Interviewer: The target is DNA polymerase III subunit chi from a Gammaproteobacteria bacterium.

Target sequence: MTRIDFYILASDDPRQRLVTACRIAEKAWRQGMRVFLHAPEQAQALDDLLWTFSSGSFVPHGLQDDEDAPEQPVLVGTGGEPGPEHADVLINLSDEIPPFFTRFRRLAEVLHRSPPVLEQGRARFRHYRERGYELHTHNL

Starting minibinder: MTFDEFTEAAKKKAEYLIEKGSKEEIFDYLEELKEIGMENREELSKENYKKLKEIMAELSEKLQ

The predicted pose of the binder on its target:
């Protein structure tokens, strides 16, 4: 059953949300996990950020639609469900529940402190709690 | 220099640095390649982009 981790930032800055997602992805990748970043509206910005967010490191990554997507340990989603090679960690940067999240061992919900994002996040938290998922909250 | 020539030169330099370079030299070259890759992403062929990512991953692993 998917474990769900909520990461709640101190900032309301959308860029900090993306940076935090990159850090979660890097940590998971270094632990040997394969990561899918679900960000259909911000996929290119996230792909760019993965190049530069960590000095002295490069997180191997690609876009979901690339030919070499199955080979990449970190994959940035462009809208759809990923292939079977990515089932360890899902990072949700959309405002909705990804319908395919149950395929993953972990779901990371990343929220900055803008009121609409927090309100939508509370709705998803209640949805998971009502269905008995293991939930953890991290105030960053 | 074409991007084919660039990626071949980058591969050779990375192989040298992995074997003989200091961590400072590897760090500096990795950061240089990240900047070039980012600035030229839309102009790199898919093959050269994949090769560049592989080179950067190897340099990154050496620094860990």
């Amino acid at each position: 059953m998917t474990r769900i981790d909520f990461y709640i930032l101190a900032s309301d800055d959308p860029r900090q949300r993306l940076v935090t997602a990159c850090r979660i992805a890097e940590k998971a990748w270094r632990q040997g996990m394969r990561v899918f970043l679900h960000a259909p509206e911000q996929a290119q910005a996230l792909d760019d950020l993965l190049w530069t967010f960590s000095s002295g490191s490069f997180v191997p990554h690609g876009l979901q639609d690339d030919e070499d997507a199955p080979e990449q340990p970190v994959l940035v989603g462009t809208g759809g469900e990923p292939g079977p090679e990515h089932a360890d960690v899902l990072i949700n940067l959309s405002d909705e529940i990804p319908p395919f999240f149950t395929r993953f061992r972990r779901l990371a919900e990343v929220l900055h402190r803008s009121p609409p994002v927090l309100e939508q996040g509370r709705a998803r938290f209640r949805h998971y709690r009502e269905r008995g998922y293991e939930l953890h909250t991290h105030n960053l | 220099m074409t991007f084919d020539e660039f990626t071949e030169a980058a591969k050779k330099k990375a192989e040298y640095l992995i074997e003989k370079g200091s961590k400072e030299e590897i760090f500096d070259y990795l950061e240089e390649l990240k900047e070039i890759g980012m600035e030229n992403r839309e102009e790199l062929s898919k093959e050269n982009y994949k090769k560049l990512k592989e080179i950067m991953a190897e340099l990154s692993e050496k620094l860990q």

Designer: All structures and effects here are computed, and none comes from a binding measurement.

Interviewer: Does S60K give stronger predicted binding than the starting design?

Designer: No, predicted binding weakens sharply. Ser60, on the binder's third helix, rests against target Ser57 and Phe58 and hydrogen-bonds to the Phe58 backbone. With lysine, no reliable complex emerges, perhaps because a long, charged chain cannot fit so close to this loop.

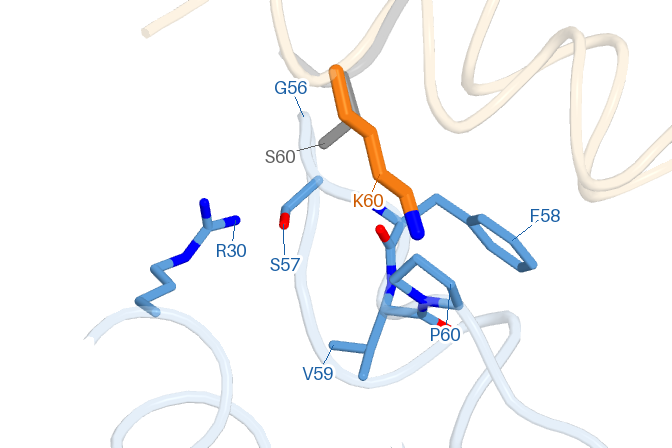
S60K overlaid on the earlier pose near target Ser57 and Phe58, with the old side chain gray, the new one orange and target residues blue. The close-ups each come from a single predicted structure, whose polar contacts are dashed; the description keeps to bonds found in a majority of the models.

Interviewer: Will the target be bound less tightly after R41L+L52I?

Designer: Yes, much less tightly, the prediction says. Arg41, on the binder's second helix, forms salt bridges with target Asp47 and Asp48, while binder Leu52 has no consistent contact. The mutant's placement is uncertain. I suspect the lost charge, though the two mutations aren't separated.

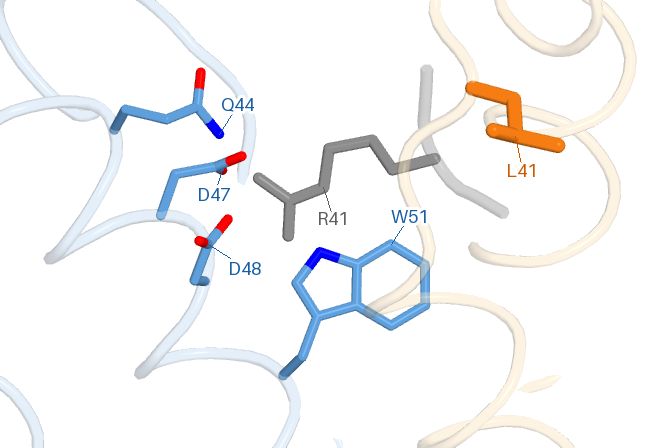
R41L overlaid on the earlier pose, by target Asp47 and Asp48.

Interviewer: Is R41A harmful or helpful?

Designer: Very harmful, apparently: the modelled binder finds no settled position. Alanine offers the two target aspartates neither reach nor charge, and this time the arginine is the only thing changed.

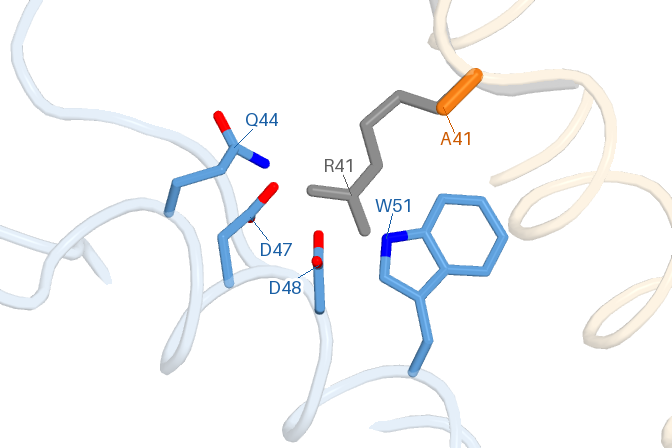
R41A overlaid on the earlier pose, facing target Asp47 and Asp48.

Interviewer: Is E31R+R41W something I'd regret ordering?

Designer: Probably; predicted binding gets far worse. Binder Glu31, on the second helix, touches target Ser55 and hydrogen-bonds to the Gly56 backbone. This mutant reverses that charge and replaces Arg41 with a neutral ring. Either could explain why it doesn't dock convincingly.

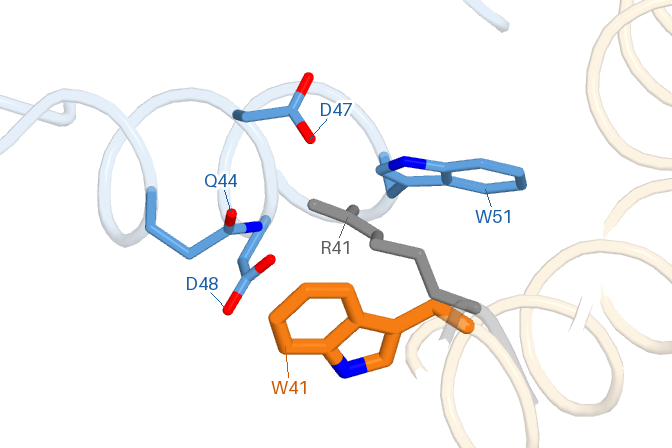
R41W overlaid on the earlier pose, near target Asp48 and Trp51.

Interviewer: Relative to the starting design, still the current lead, is K50I tighter or looser?

Designer: Far looser, by prediction. Lys50, on the binder's third helix, pairs with target Glu71, whereas isoleucine leans on target Asp68. Binder Glu31 also loses contact with target Ser55, and binder Gln64 its hydrogen bond to target Arg30, so the whole binder may shift.

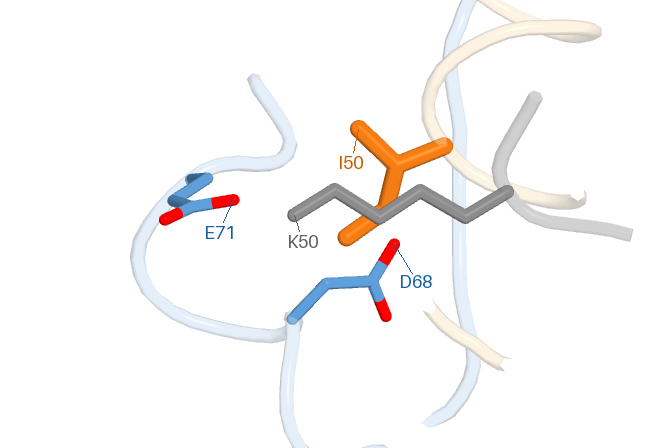
K50I beside target Asp68 and Glu71.

Interviewer: Would L30Q+R41Y disrupt binding?

Designer: Yes, severely in the model, which yields no trustworthy arrangement. Leu30, on the binder's second helix, covers target Gly56 and Ser57. Glutamine makes that spot polar, but losing the Arg41 salt bridges could be enough by itself.

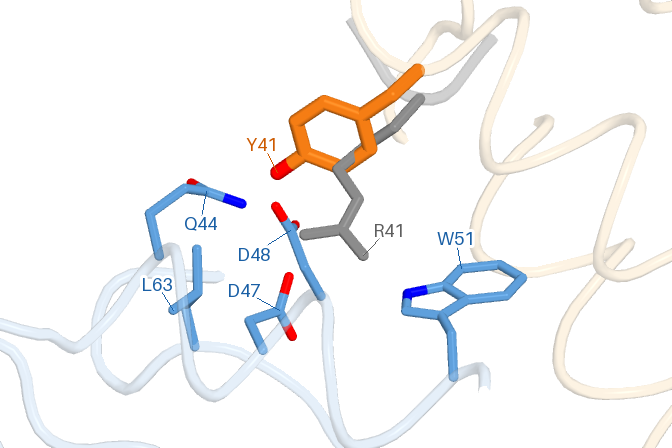
R41Y overlaid on the earlier pose, near target Asp47, Asp48 and Trp51.

Interviewer: Does G37F+K50Y bring about stronger binding?

Designer: No, computed binding falls steeply and the pose becomes uncertain. Gly37, on the binder's second helix, only grazes target Trp51, so phenylalanine might crowd it. Tyrosine also gives up the salt bridge to target Glu71, and I can't divide the blame.

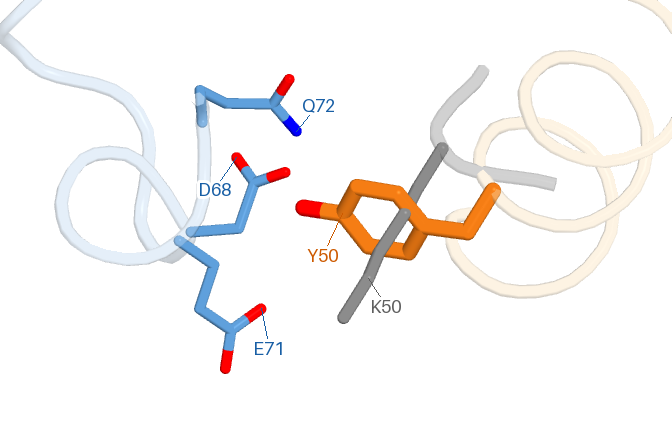
K50Y near target Asp68, Glu71 and Gln72.

Interviewer: Will the target be held less tightly after R41M?

Designer: Yes, far less tightly, as modelled. Methionine is long and flexible like arginine but cannot form salt bridges with target Asp47 and Asp48. No dependable complex appears, suggesting that length alone is insufficient.

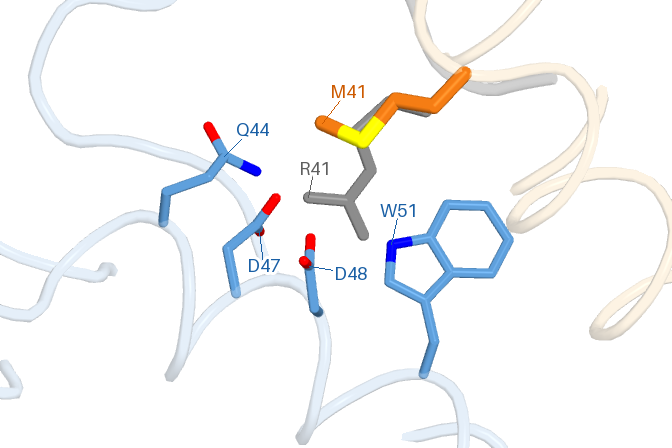
R41M overlaid on the earlier pose, by target Asp47 and Asp48.

Interviewer: Does K53R hurt or help?

Designer: It's predicted to hurt. On the binder's third helix, arginine preserves Lys53's contact with target Phe58 and its salt bridge with Asp68, but drops the hydrogen bond to the target's His61 backbone. Lysine's compact tip probably fits that site better.

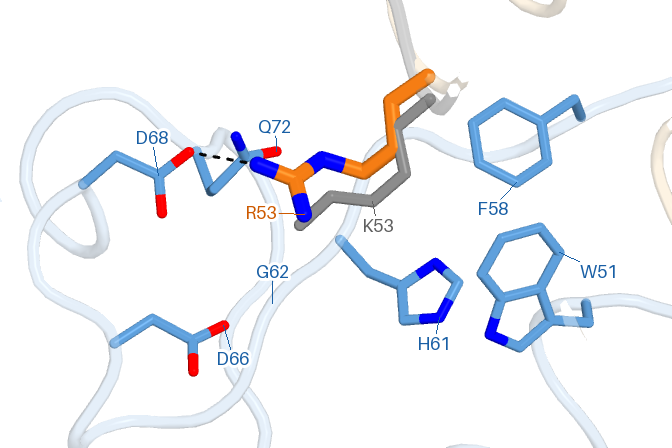
K53R among target Phe58, His61 and Asp68.

Interviewer: Would I regret ordering R41H?

Designer: Probably; expected binding is much worse, with no clear docking position. Histidine is shorter than arginine and mostly neutral, so it seems a poor partner for the target's aspartate pair. The starting design remains the current lead.

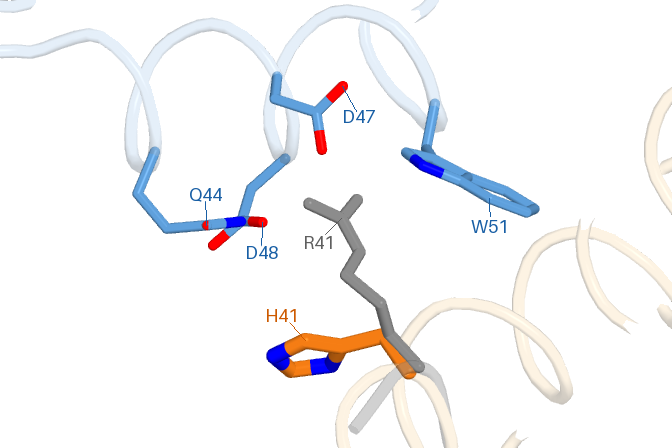
R41H overlaid on the earlier pose, facing target Asp47 and Asp48.

Interviewer: Is Y49S+E61D a tighter or a looser binder than the current lead?

Designer: Tighter in the prediction, so it becomes the current lead. Both sit on the binder's third helix. Tyr49 lay against target Trp51 and hydrogen-bonded to it, while serine makes no lasting contact. Asp61 forms a salt bridge with target Arg30, which Glu61 did not.

Binder Lys34 also gains contact with target Phe58, and binder Ser60 adds hydrogen bonds to target Arg30 and Ser57. In exchange, binder Lys53 and Gln64 lose their bonds to target Asp68 and Arg30, respectively. The binder seems to reseat, and neither mutation can take sole credit.

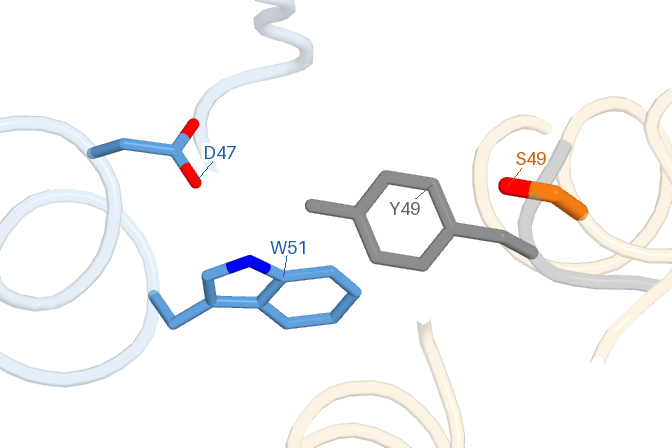
Y49S near target Asp47 and Trp51.

Interviewer: Would M38F disrupt binding?

Designer: No, it enhances predicted binding and joins the current lead. Phe38, on the binder's second helix, meets target Asp48 and Trp51 just as methionine did. The partners are unchanged, but a rigid aromatic ring may sit better against the tryptophan.

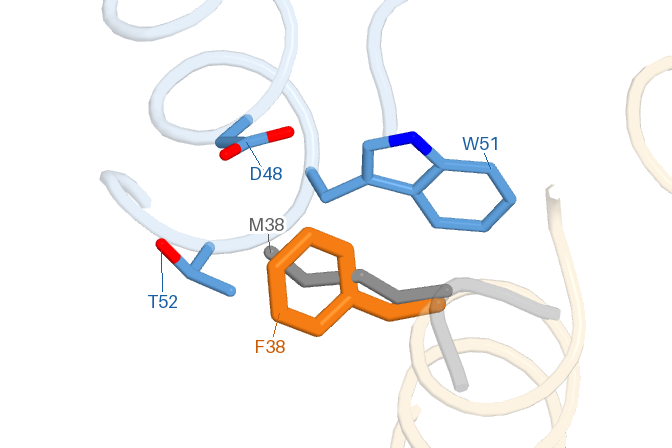
M38F beside target Asp48 and Trp51.

Interviewer: Does F27Y+M56K strengthen binding?

Designer: No, modelled binding weakens greatly, and the binder can't be placed with confidence. Phe27, on its second helix, covers target Ser55 and Gly56; Met56, on its third, lies against target Trp51 and Phe58. Burying a charge beside those rings is a likely cost, though the tyrosine's hydroxyl could also matter.

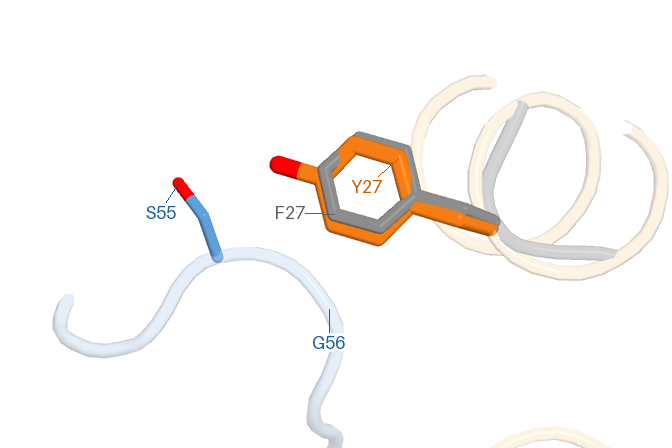
F27Y overlaid on the earlier pose, by target Ser55 and Gly56.

Interviewer: Will the target be bound less tightly after L30M+L63F?

Designer: Yes, less tightly by prediction. Like the leucines, binder Met30 touches target Gly56 and Ser57, and third-helix Phe63 touches Gly56. Binder Gln64 gains a hydrogen bond to that glycine's backbone, but binder Phe27 loses target Ser55, and binder Ser60 its hydrogen bond to Ser57. The new shapes may fit the loop less snugly.

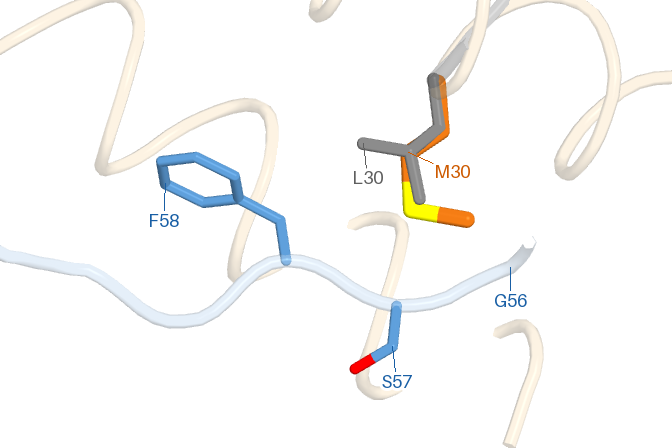
L30M near target Gly56, Ser57 and Phe58.

Interviewer: Is E43K harmful or helpful?

Designer: Neither, apparently; computed binding is about the same. This position on the binder's second helix has no steady contact with either side chain, which may explain why reversing its charge matters so little. The current lead keeps Glu43.

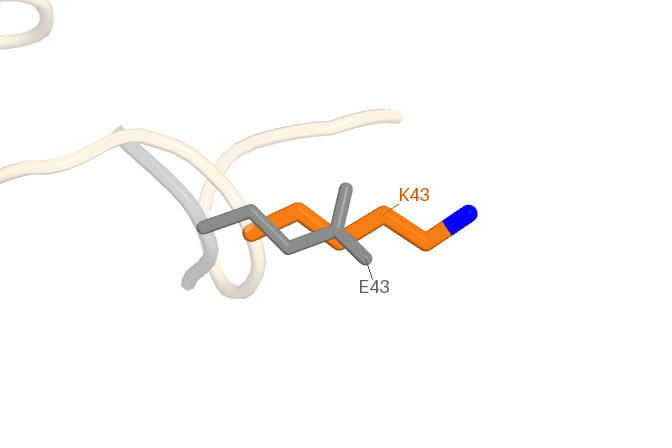
E43K, with no target residue close enough to draw.

Interviewer: Is K50V an order I'd regret?

Designer: No, it improves predicted binding and enters the current lead. Valine trades the salt bridge with target Glu71 for close contact with both Asp68 and Glu71. Target Asp68 also gains a contact from binder Lys46, a hydrogen bond from Ser49 and the restored salt bridge from Lys53.

A short side chain may let the third helix settle closer. The similar isoleucine fared badly, but in a design that still had Tyr49, so the difference could lie in size or in the surroundings.

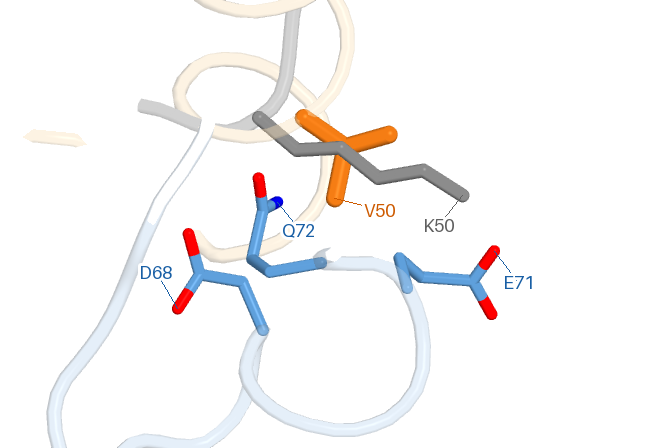
K50V beside target Asp68 and Glu71.

Interviewer: Against that lead, is K46N+V50Y tighter or looser?

Designer: Looser, as computed. Lys46, on the binder's third helix, touched target Glu67 and Asp68, whereas asparagine only hydrogen-bonds to Glu67. Binder Tyr50 keeps valine's partners, but Ser49 and Lys53 both lose their bonds to target Asp68. Added bulk or lost charge could be responsible.

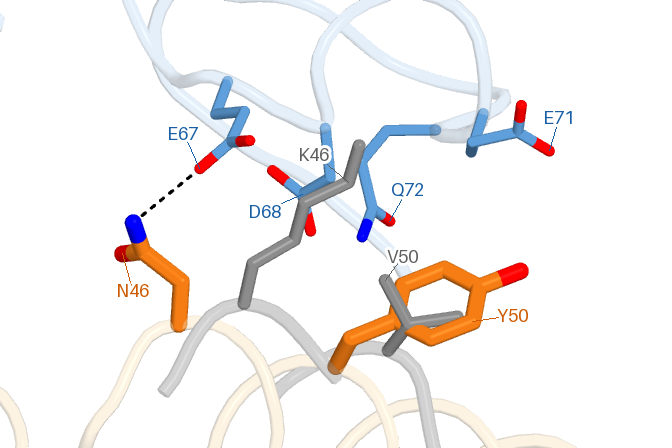
K46N and V50Y near target Glu67, Asp68 and Glu71.

Interviewer: Would F27W+S60M disrupt binding?

Designer: Yes, predicted binding is badly disrupted. Binder Trp27 keeps target Gly56 but loses Ser55. Binder Met60 touches target Trp29, Ser57 and Phe58, yet all of serine's hydrogen bonds are gone. Further off, binder Lys46, Ser49 and Val50 lose their respective links to target Glu67, Asp68 and Glu71. The larger side chains may pry the binder away, though neither is isolated.

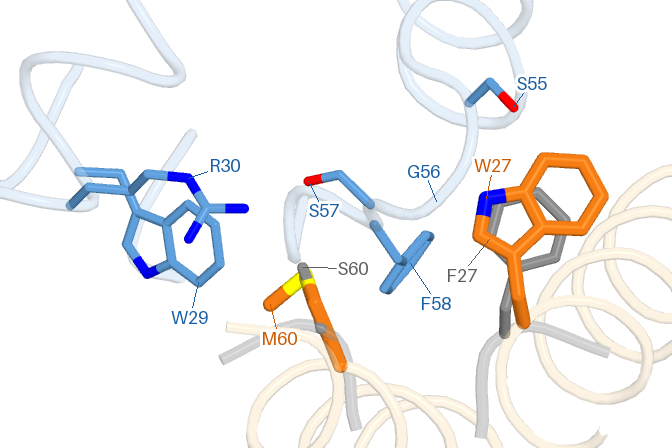
F27W and S60M near target Trp29, Gly56, Ser57 and Phe58.

Interviewer: Does D61Q bring about stronger binding?

Designer: No, predicted binding roughly matches the current lead, which keeps Asp61. Glutamine exchanges the salt bridge with target Arg30 for contact with target Trp29. Either the new contact compensates or the bridge contributes little.

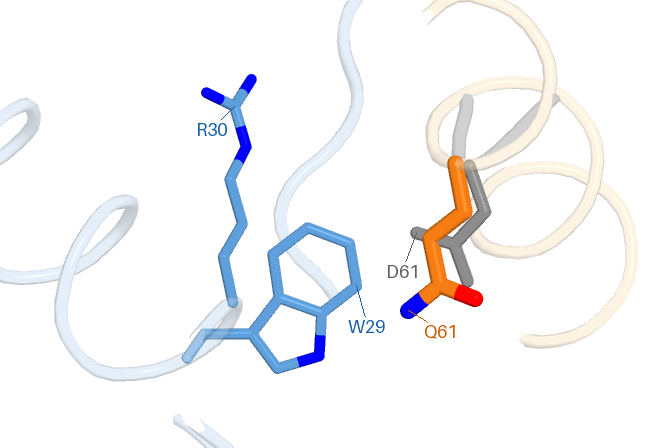
D61Q beside target Trp29 and Arg30.

Interviewer: Which design comes out best overall?

Designer: The one carrying M38F+Y49S+K50V+E61D. Its modelled interface is confident, and it is predicted to bind far better than the start.

Final sequence: MTFDEFTEAAKKKAEYLIEKGSKEEIFDYLEELKEIGFENREELSKENSVKLKEIMAELSDKLQ

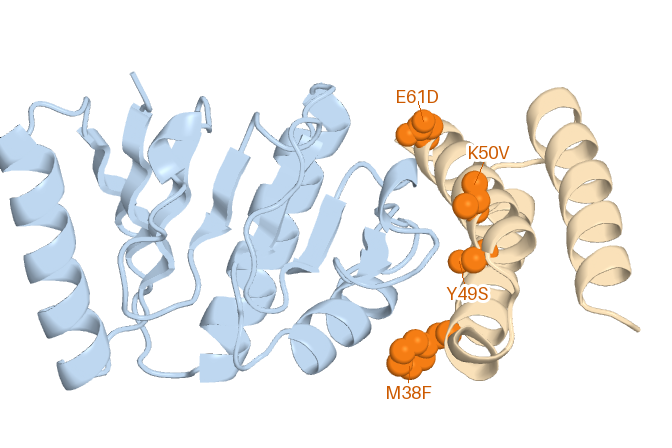
The final complex, with the target pale blue, the binder pale orange and side chains that differ from the start as orange spheres.

Interviewer: What does this target want from a binder?

Designer: The predictions favor a close fit around the target loop from Ser54 to Phe58. Binder Phe27, Leu30 and Leu63 provide hydrophobic cover, while Glu31, Lys34 and the small Ser60 hydrogen-bond to its backbone. Target Trp51 suits nonpolar neighbors, namely binder Phe38 and Met56.

They also favor two positive residues on the binder: Arg41, which ends up paired with target Asp48, and Lys53, which reaches both target Asp68 and the His61 backbone. Small Ser49 and Val50 work together with Lys46 along the target's acidic stretch at Glu67, Asp68 and Glu71. Binder position 61 accepts aspartate or glutamine, and position 43 either charge.

Avoid replacing Arg41, since every mutant lacking it loses a credible pose, and avoid arginine at 53 or long side chains at 60. Extra bulk at 27, 37, 50 or 63 and a charge at 56 also look unfavorable, though much of that evidence comes from paired mutations.